How can a small protein hold on to a surface where greasy side chains, charged groups and exposed backbone lie side by side? Covering the greasy parts pushes water away from the polar ones, which then need new partners. That is the problem facing a 71-residue minibinder against a bacterial 3-keto-5-aminohexanoate cleavage protein. All structures and effects on binding here are computed, not measured.

Target sequence: MASKITSLGILPEIEVFDTGHLWLAKKLVNEGLIKNPVLLQLCMGIPWGAPNDINTFMSLVNNIPKDWTWSAFSIGQFQIPYVALATLAGGNVRVGLEDNIWLEKGQLAKNYQLVEKAVNVIETSGSKVMSAKVVRETLRLKKQ

Starting binder: DEFKLIEVVVAVAERISGDRYRFRVLMEIEFKGKDYLVDAYYLGTSEDKPEDLTDDDDPNEKISFTLFVEN

In the starting model, the binder's fourth strand pairs its backbone with target V93 and V95, while binder F3 and F31 rest against the helix carrying target Y112. Each variant mutates the baseline, meaning the best binder so far.

What happens with K62Q, in the loop leading into the binder's fourth strand?

Result: The mutation is predicted to be harmless, with no clear gain, and K62 stays. Lysine lies against target L97 and E98, whereas glutamine only grazes E98. Binder R22 picks up a salt bridge to that glutamate, which may offset the loss.

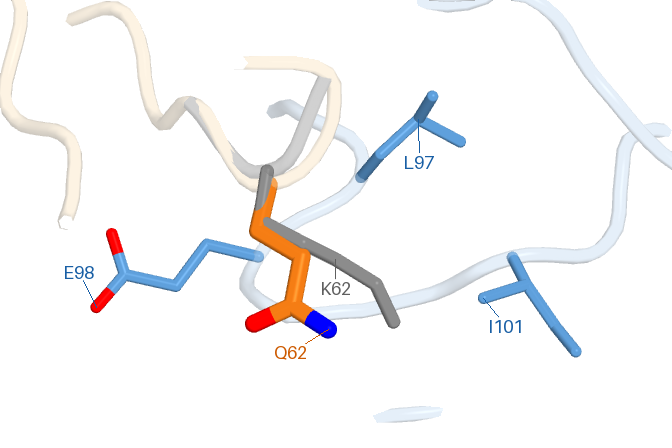
K62Q beside target L97, E98 and I101, with the old side chain in gray, the new one in orange and target residues in blue. These views use one predicted model apiece and draw its polar contacts as dashes; a bond that most other predictions lack is treated as absent in the text.

What does P59N do in the binder's helix?

Result: It is predicted to strengthen binding and joins the baseline. Proline rests against target K110. Asparagine instead makes a backbone-to-backbone hydrogen bond with target N111, and both touches target Y112 and bonds to its backbone. Unlike proline, it can donate hydrogen bonds, which plausibly suits this end of the target helix.

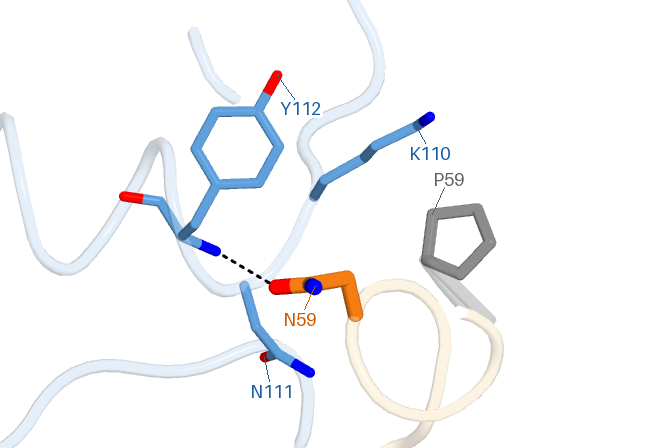
P59N with target K110, N111 and Y112.

How does N71Y fare at the binder's C terminus?

Result: This is a far poorer predicted binder, so N71 stays. Asparagine hydrogen-bonds to target S127. Tyrosine still touches S127, but bonds to the backbone of target T87 and G91 instead. Binder L67 also loses contact with target V115, suggesting that accommodating the ring disturbs the neighboring strand.

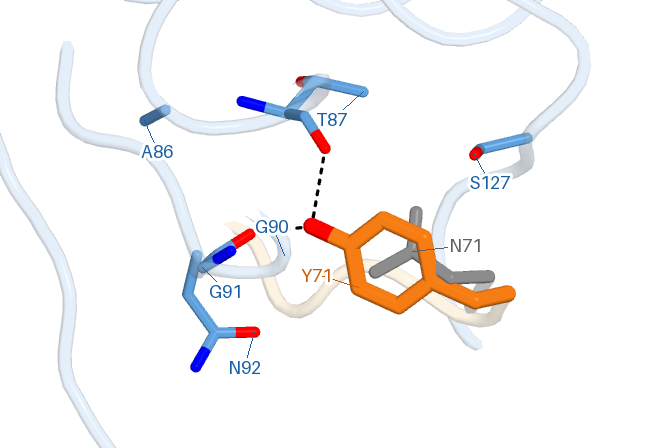
N71Y among target T87, G90, G91 and S127.

What about R24L, on the second strand?

Result: It is expected to hurt and is set aside. Arginine hydrogen-bonds to the backbone of target T6 and L11 and leans on L8, while leucine keeps only a contact with T6. Backbone carbonyls need donors, so the cost probably reflects leucine's inability to supply one.

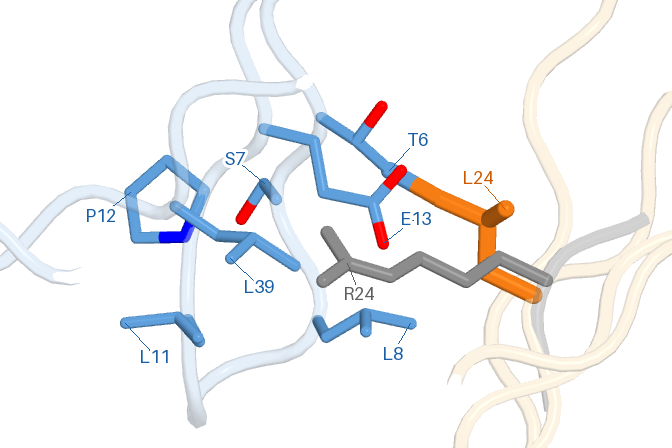
R24L near target T6, L8, L11 and E13.

What follows from T66W, in the middle of the fourth strand?

Result: Predicted binding weakens sharply, and threonine is retained. It only brushes the target around Q41, S71 and N92, whereas tryptophan presses against these and reaches L39, L40 and W70. Meanwhile, binder R24 and N59 lose hydrogen bonds to the target backbone. The bulky ring may win its contacts by levering other parts of the binder out of place.

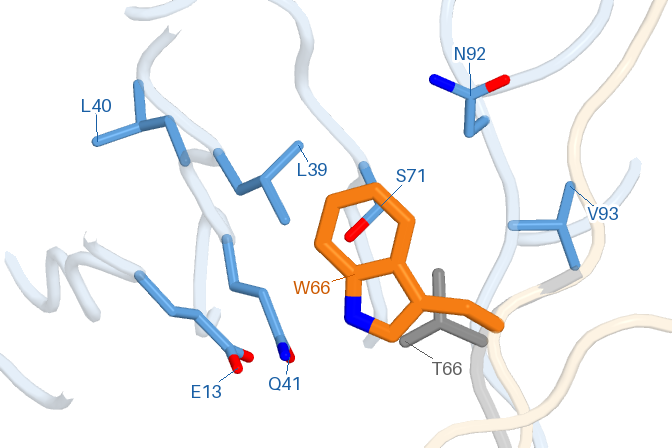
T66W facing target L39, Q41, S71 and N92.

How does the loop after the second strand respond to K32H?

Result: The mutation is predicted to diminish binding and is dropped. Lysine forms a salt bridge with target E116, which histidine merely touches. Shorter and mostly uncharged at neutral pH, histidine is likely a poorer partner for the carboxylate.

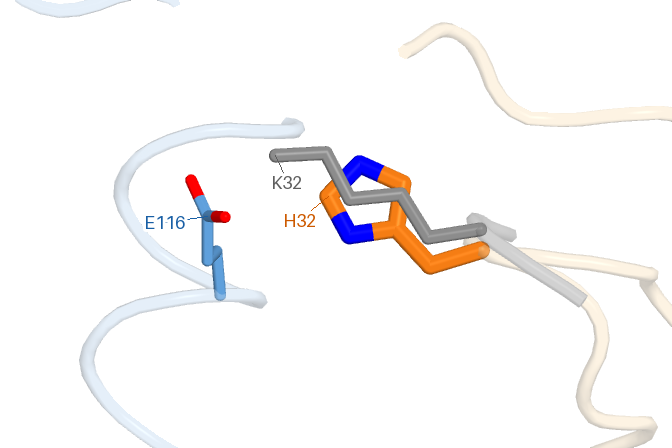
K32H next to target E116.

What is the effect of I63F, just before the fourth strand?

Result: It is predicted to be harmful, so I63 remains. Both residues make backbone hydrogen bonds with target L97 and E98, and the variant even adds contacts elsewhere, including binder D1 against target Y112. The contacts do not explain the decline.

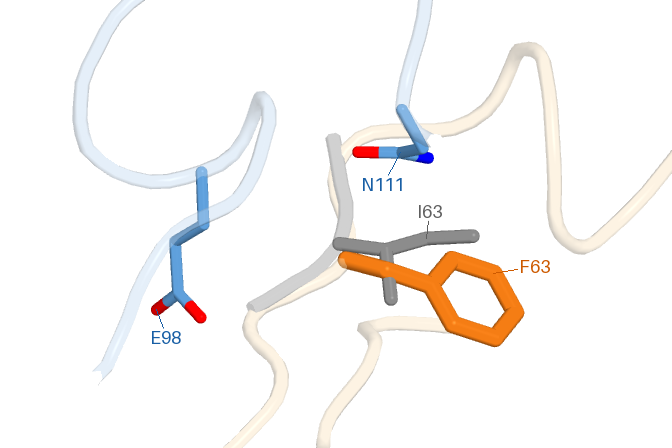
I63F with target E98 and N111.

Does V10Y, on the first strand, change anything?

Result: It is predicted to weaken binding and is not kept. Valine nestles against target L8 and I10. Tyrosine touches only I10, and binder R24 also loses contact with target L8. A compact aliphatic side chain seems to fit this greasy patch better.

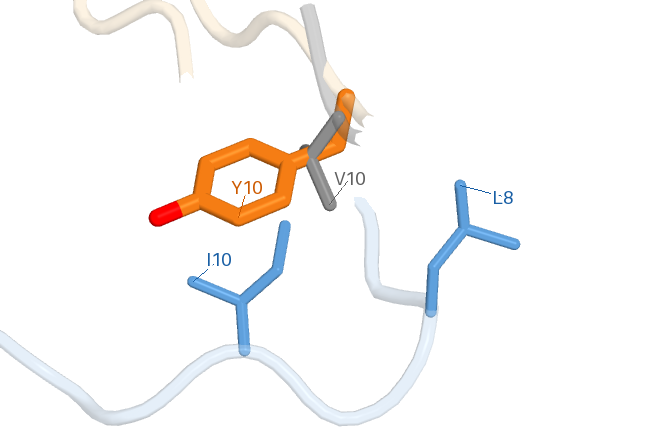
V10Y beside target L8 and I10.

What if K62E reverses the charge in the loop before the fourth strand?

Result: The variant is a poorer predicted binder, and lysine stays. Glutamate keeps the contact with target L97 but loses E98. Since neutral glutamine is tolerated, repulsion from target E98 is a likelier cause than the missing positive charge.

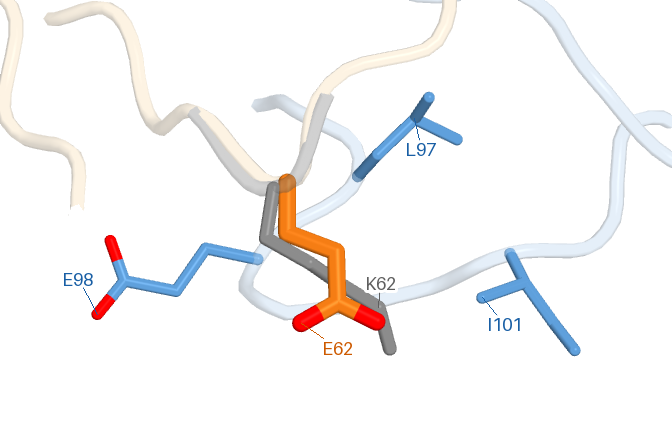
K62E near target L97, E98 and I101.

What comes of D58L, in the binder's helix?

Result: It is predicted to boost binding greatly and enters the baseline. Either residue hydrogen-bonds to target N111 through its backbone, so the direct contacts do not account for the gain. Elsewhere, a salt bridge forms between binder E2 and target K110, while one between binder K34 and target E123 disappears. Leucine may favor the local helix or ease crowding of charge in this acidic stretch of the binder.

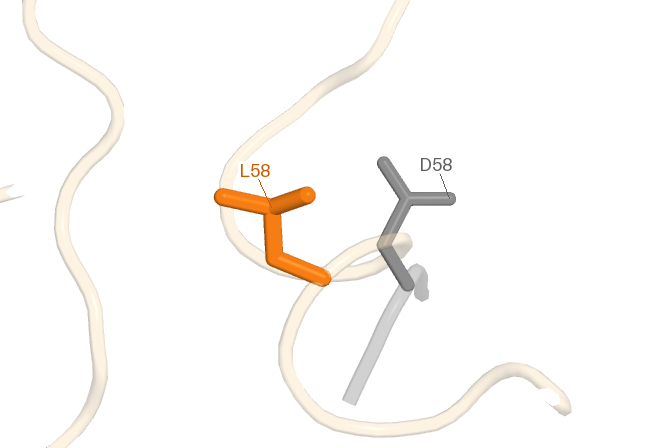
D58L, with no target residue close enough to be drawn.

How does E47W, in a loop after the third strand, compare?

Result: Predicted binding is essentially unchanged, as is the baseline. Neither side chain makes a lasting contact with the target, which probably explains why such a large chemical change matters so little.

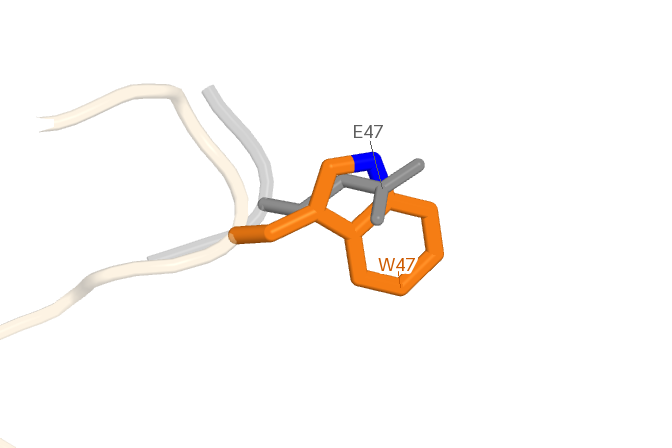
E47W, with no target residue near enough to show.

And D39I, on the third strand?

Result: This mutation is expected to help and is carried forward. Aspartate sits at the fringe of target I10 and L39, and isoleucine makes similarly light contact with target L11 and L39. With little new packing, the benefit may come from removing a charge from greasy surroundings. In the starting model, that aspartate also lies near the like-charged target E13.

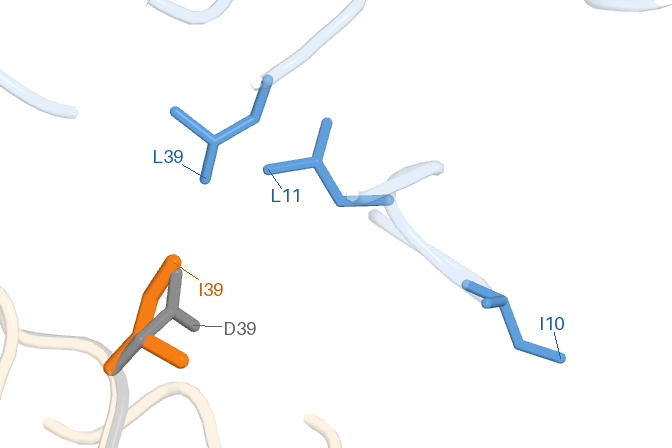
D39I with target I10, L11 and L39.

What happens when Y41F removes a hydroxyl farther along that strand?

Result: The change is predicted to be harmless but no improvement, so Y41 stays. Tyrosine's hydrogen bonds to target E13 and Q41 vanish, while the ring still lies against target E13 and R94. Those bonds may be worth little more than the bonds to water they replace.

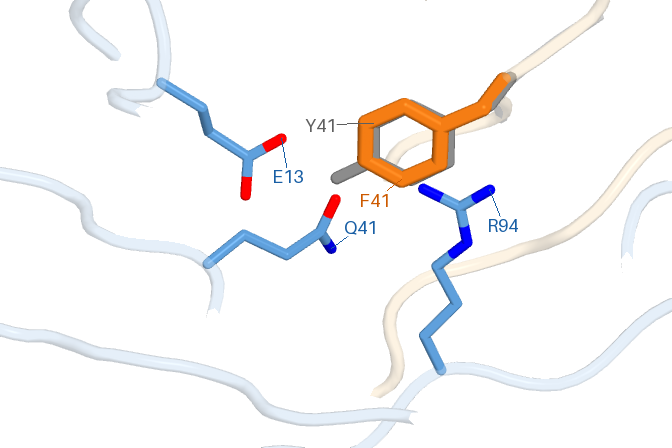
Y41F facing target E13, Q41 and R94.

How does K62Q behave on the present baseline?

Result: It is again expected to make little difference and is not adopted. Here lysine and glutamine both simply contact target L97, supporting the idea that this position does not need a positive charge.

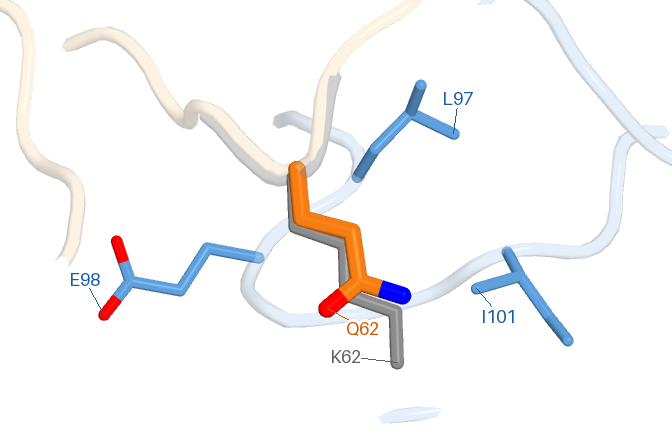
K62Q alongside target L97, E98 and I101.

What does I63F do now that the binder carries L58 and I39?

Result: This time predicted binding holds about level, and I63 is kept. Phenylalanine preserves the backbone bond to target L97, adds one to E98 and loses one to N111. The trade may be roughly even, but in neither setting does the ring offer an advantage.

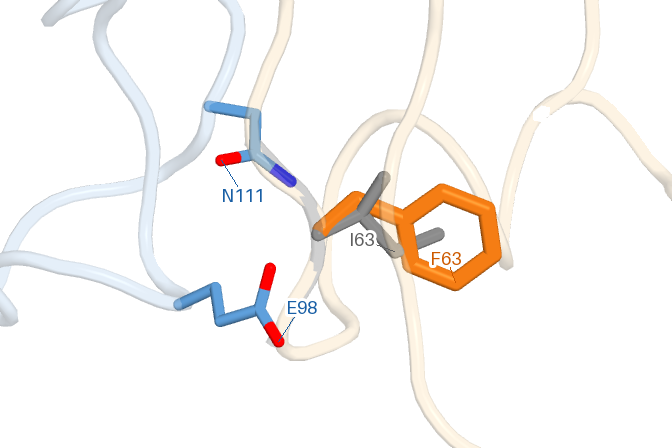
I63F near target E98 and N111.

Where does L37F, on the third strand, leave the design?

Result: It is a comparable predicted binder, and the baseline stands. Leucine already sits against target A132, V135 and R136. Phenylalanine keeps these contacts and extends to target L141, so the patch appears to have room for a ring without rewarding it.

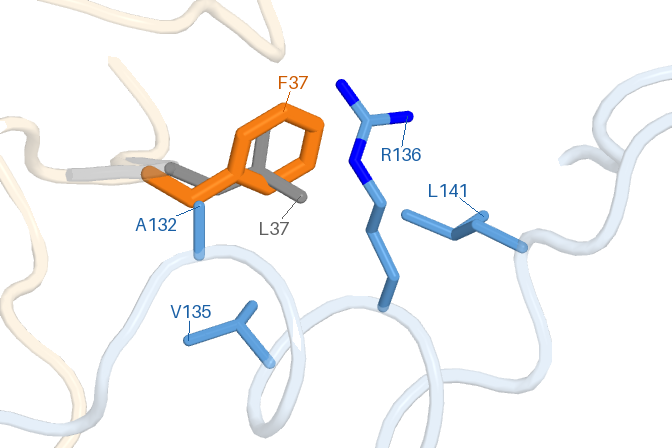
L37F against target A132, V135, R136 and L141.

What if Y41I replaces the aromatic ring with a branched side chain?

Result: The mutation is predicted to be neutral and is not carried forward. Isoleucine gives up the hydrogen bonds to target E13 and Q41 and the packing against E13, retaining target R94. Tyrosine, phenylalanine and isoleucine all share that contact, so it may be all this position needs.

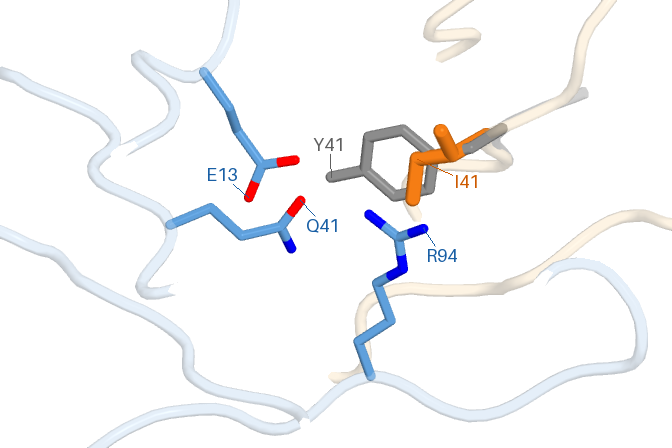
Y41I with target E13, Q41 and R94.

The best design overall is D58L/P59N/D39I, a far better predicted binder than the start, with a confidently modelled interface.

Final binder: DEFKLIEVVVAVAERISGDRYRFRVLMEIEFKGKDYLVIAYYLGTSEDKPEDLTDDDLNNEKISFTLFVEN

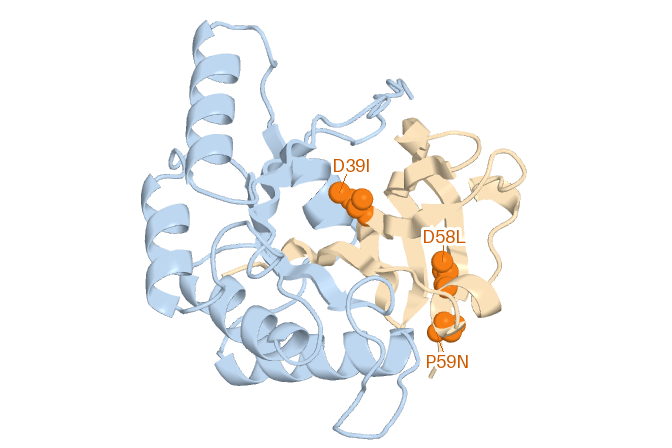
The final complex, with the target in pale blue, the binder in pale orange and side chains that differ from the start as orange spheres.

What does this target want from a binder? The predictions favor a backbone-paired core, with binder I63, F65, L67, F68 and E70 bonding to target L97, V95, V93, M130 and K128, respectively. Hydrophobic side chains flank it in the model: binder F3 and F31 cover target Y112 and V115, while binder F68 and L37 meet target V135, with phenylalanine an equal choice at 37.

Around that core, the favored binder residues are polar where a partner is waiting: R24 near target E13, K32 opposite target E116, N59 at target N111 and N71 at target S127. At binder positions 58 and 39, leucine and isoleucine are preferred to aspartate, although neither adds much direct contact. Binder positions 41 and 47 tolerate the replacements tried, and 62 accepts lysine or glutamine.

The predictions argue against an acid at binder position 62 and against the large aromatics tried at 10 and especially 66 and 71, while phenylalanine at 63 is neutral at best. They favor preserving backbone pairing and matching local charge over adding bulk to touch more of the target.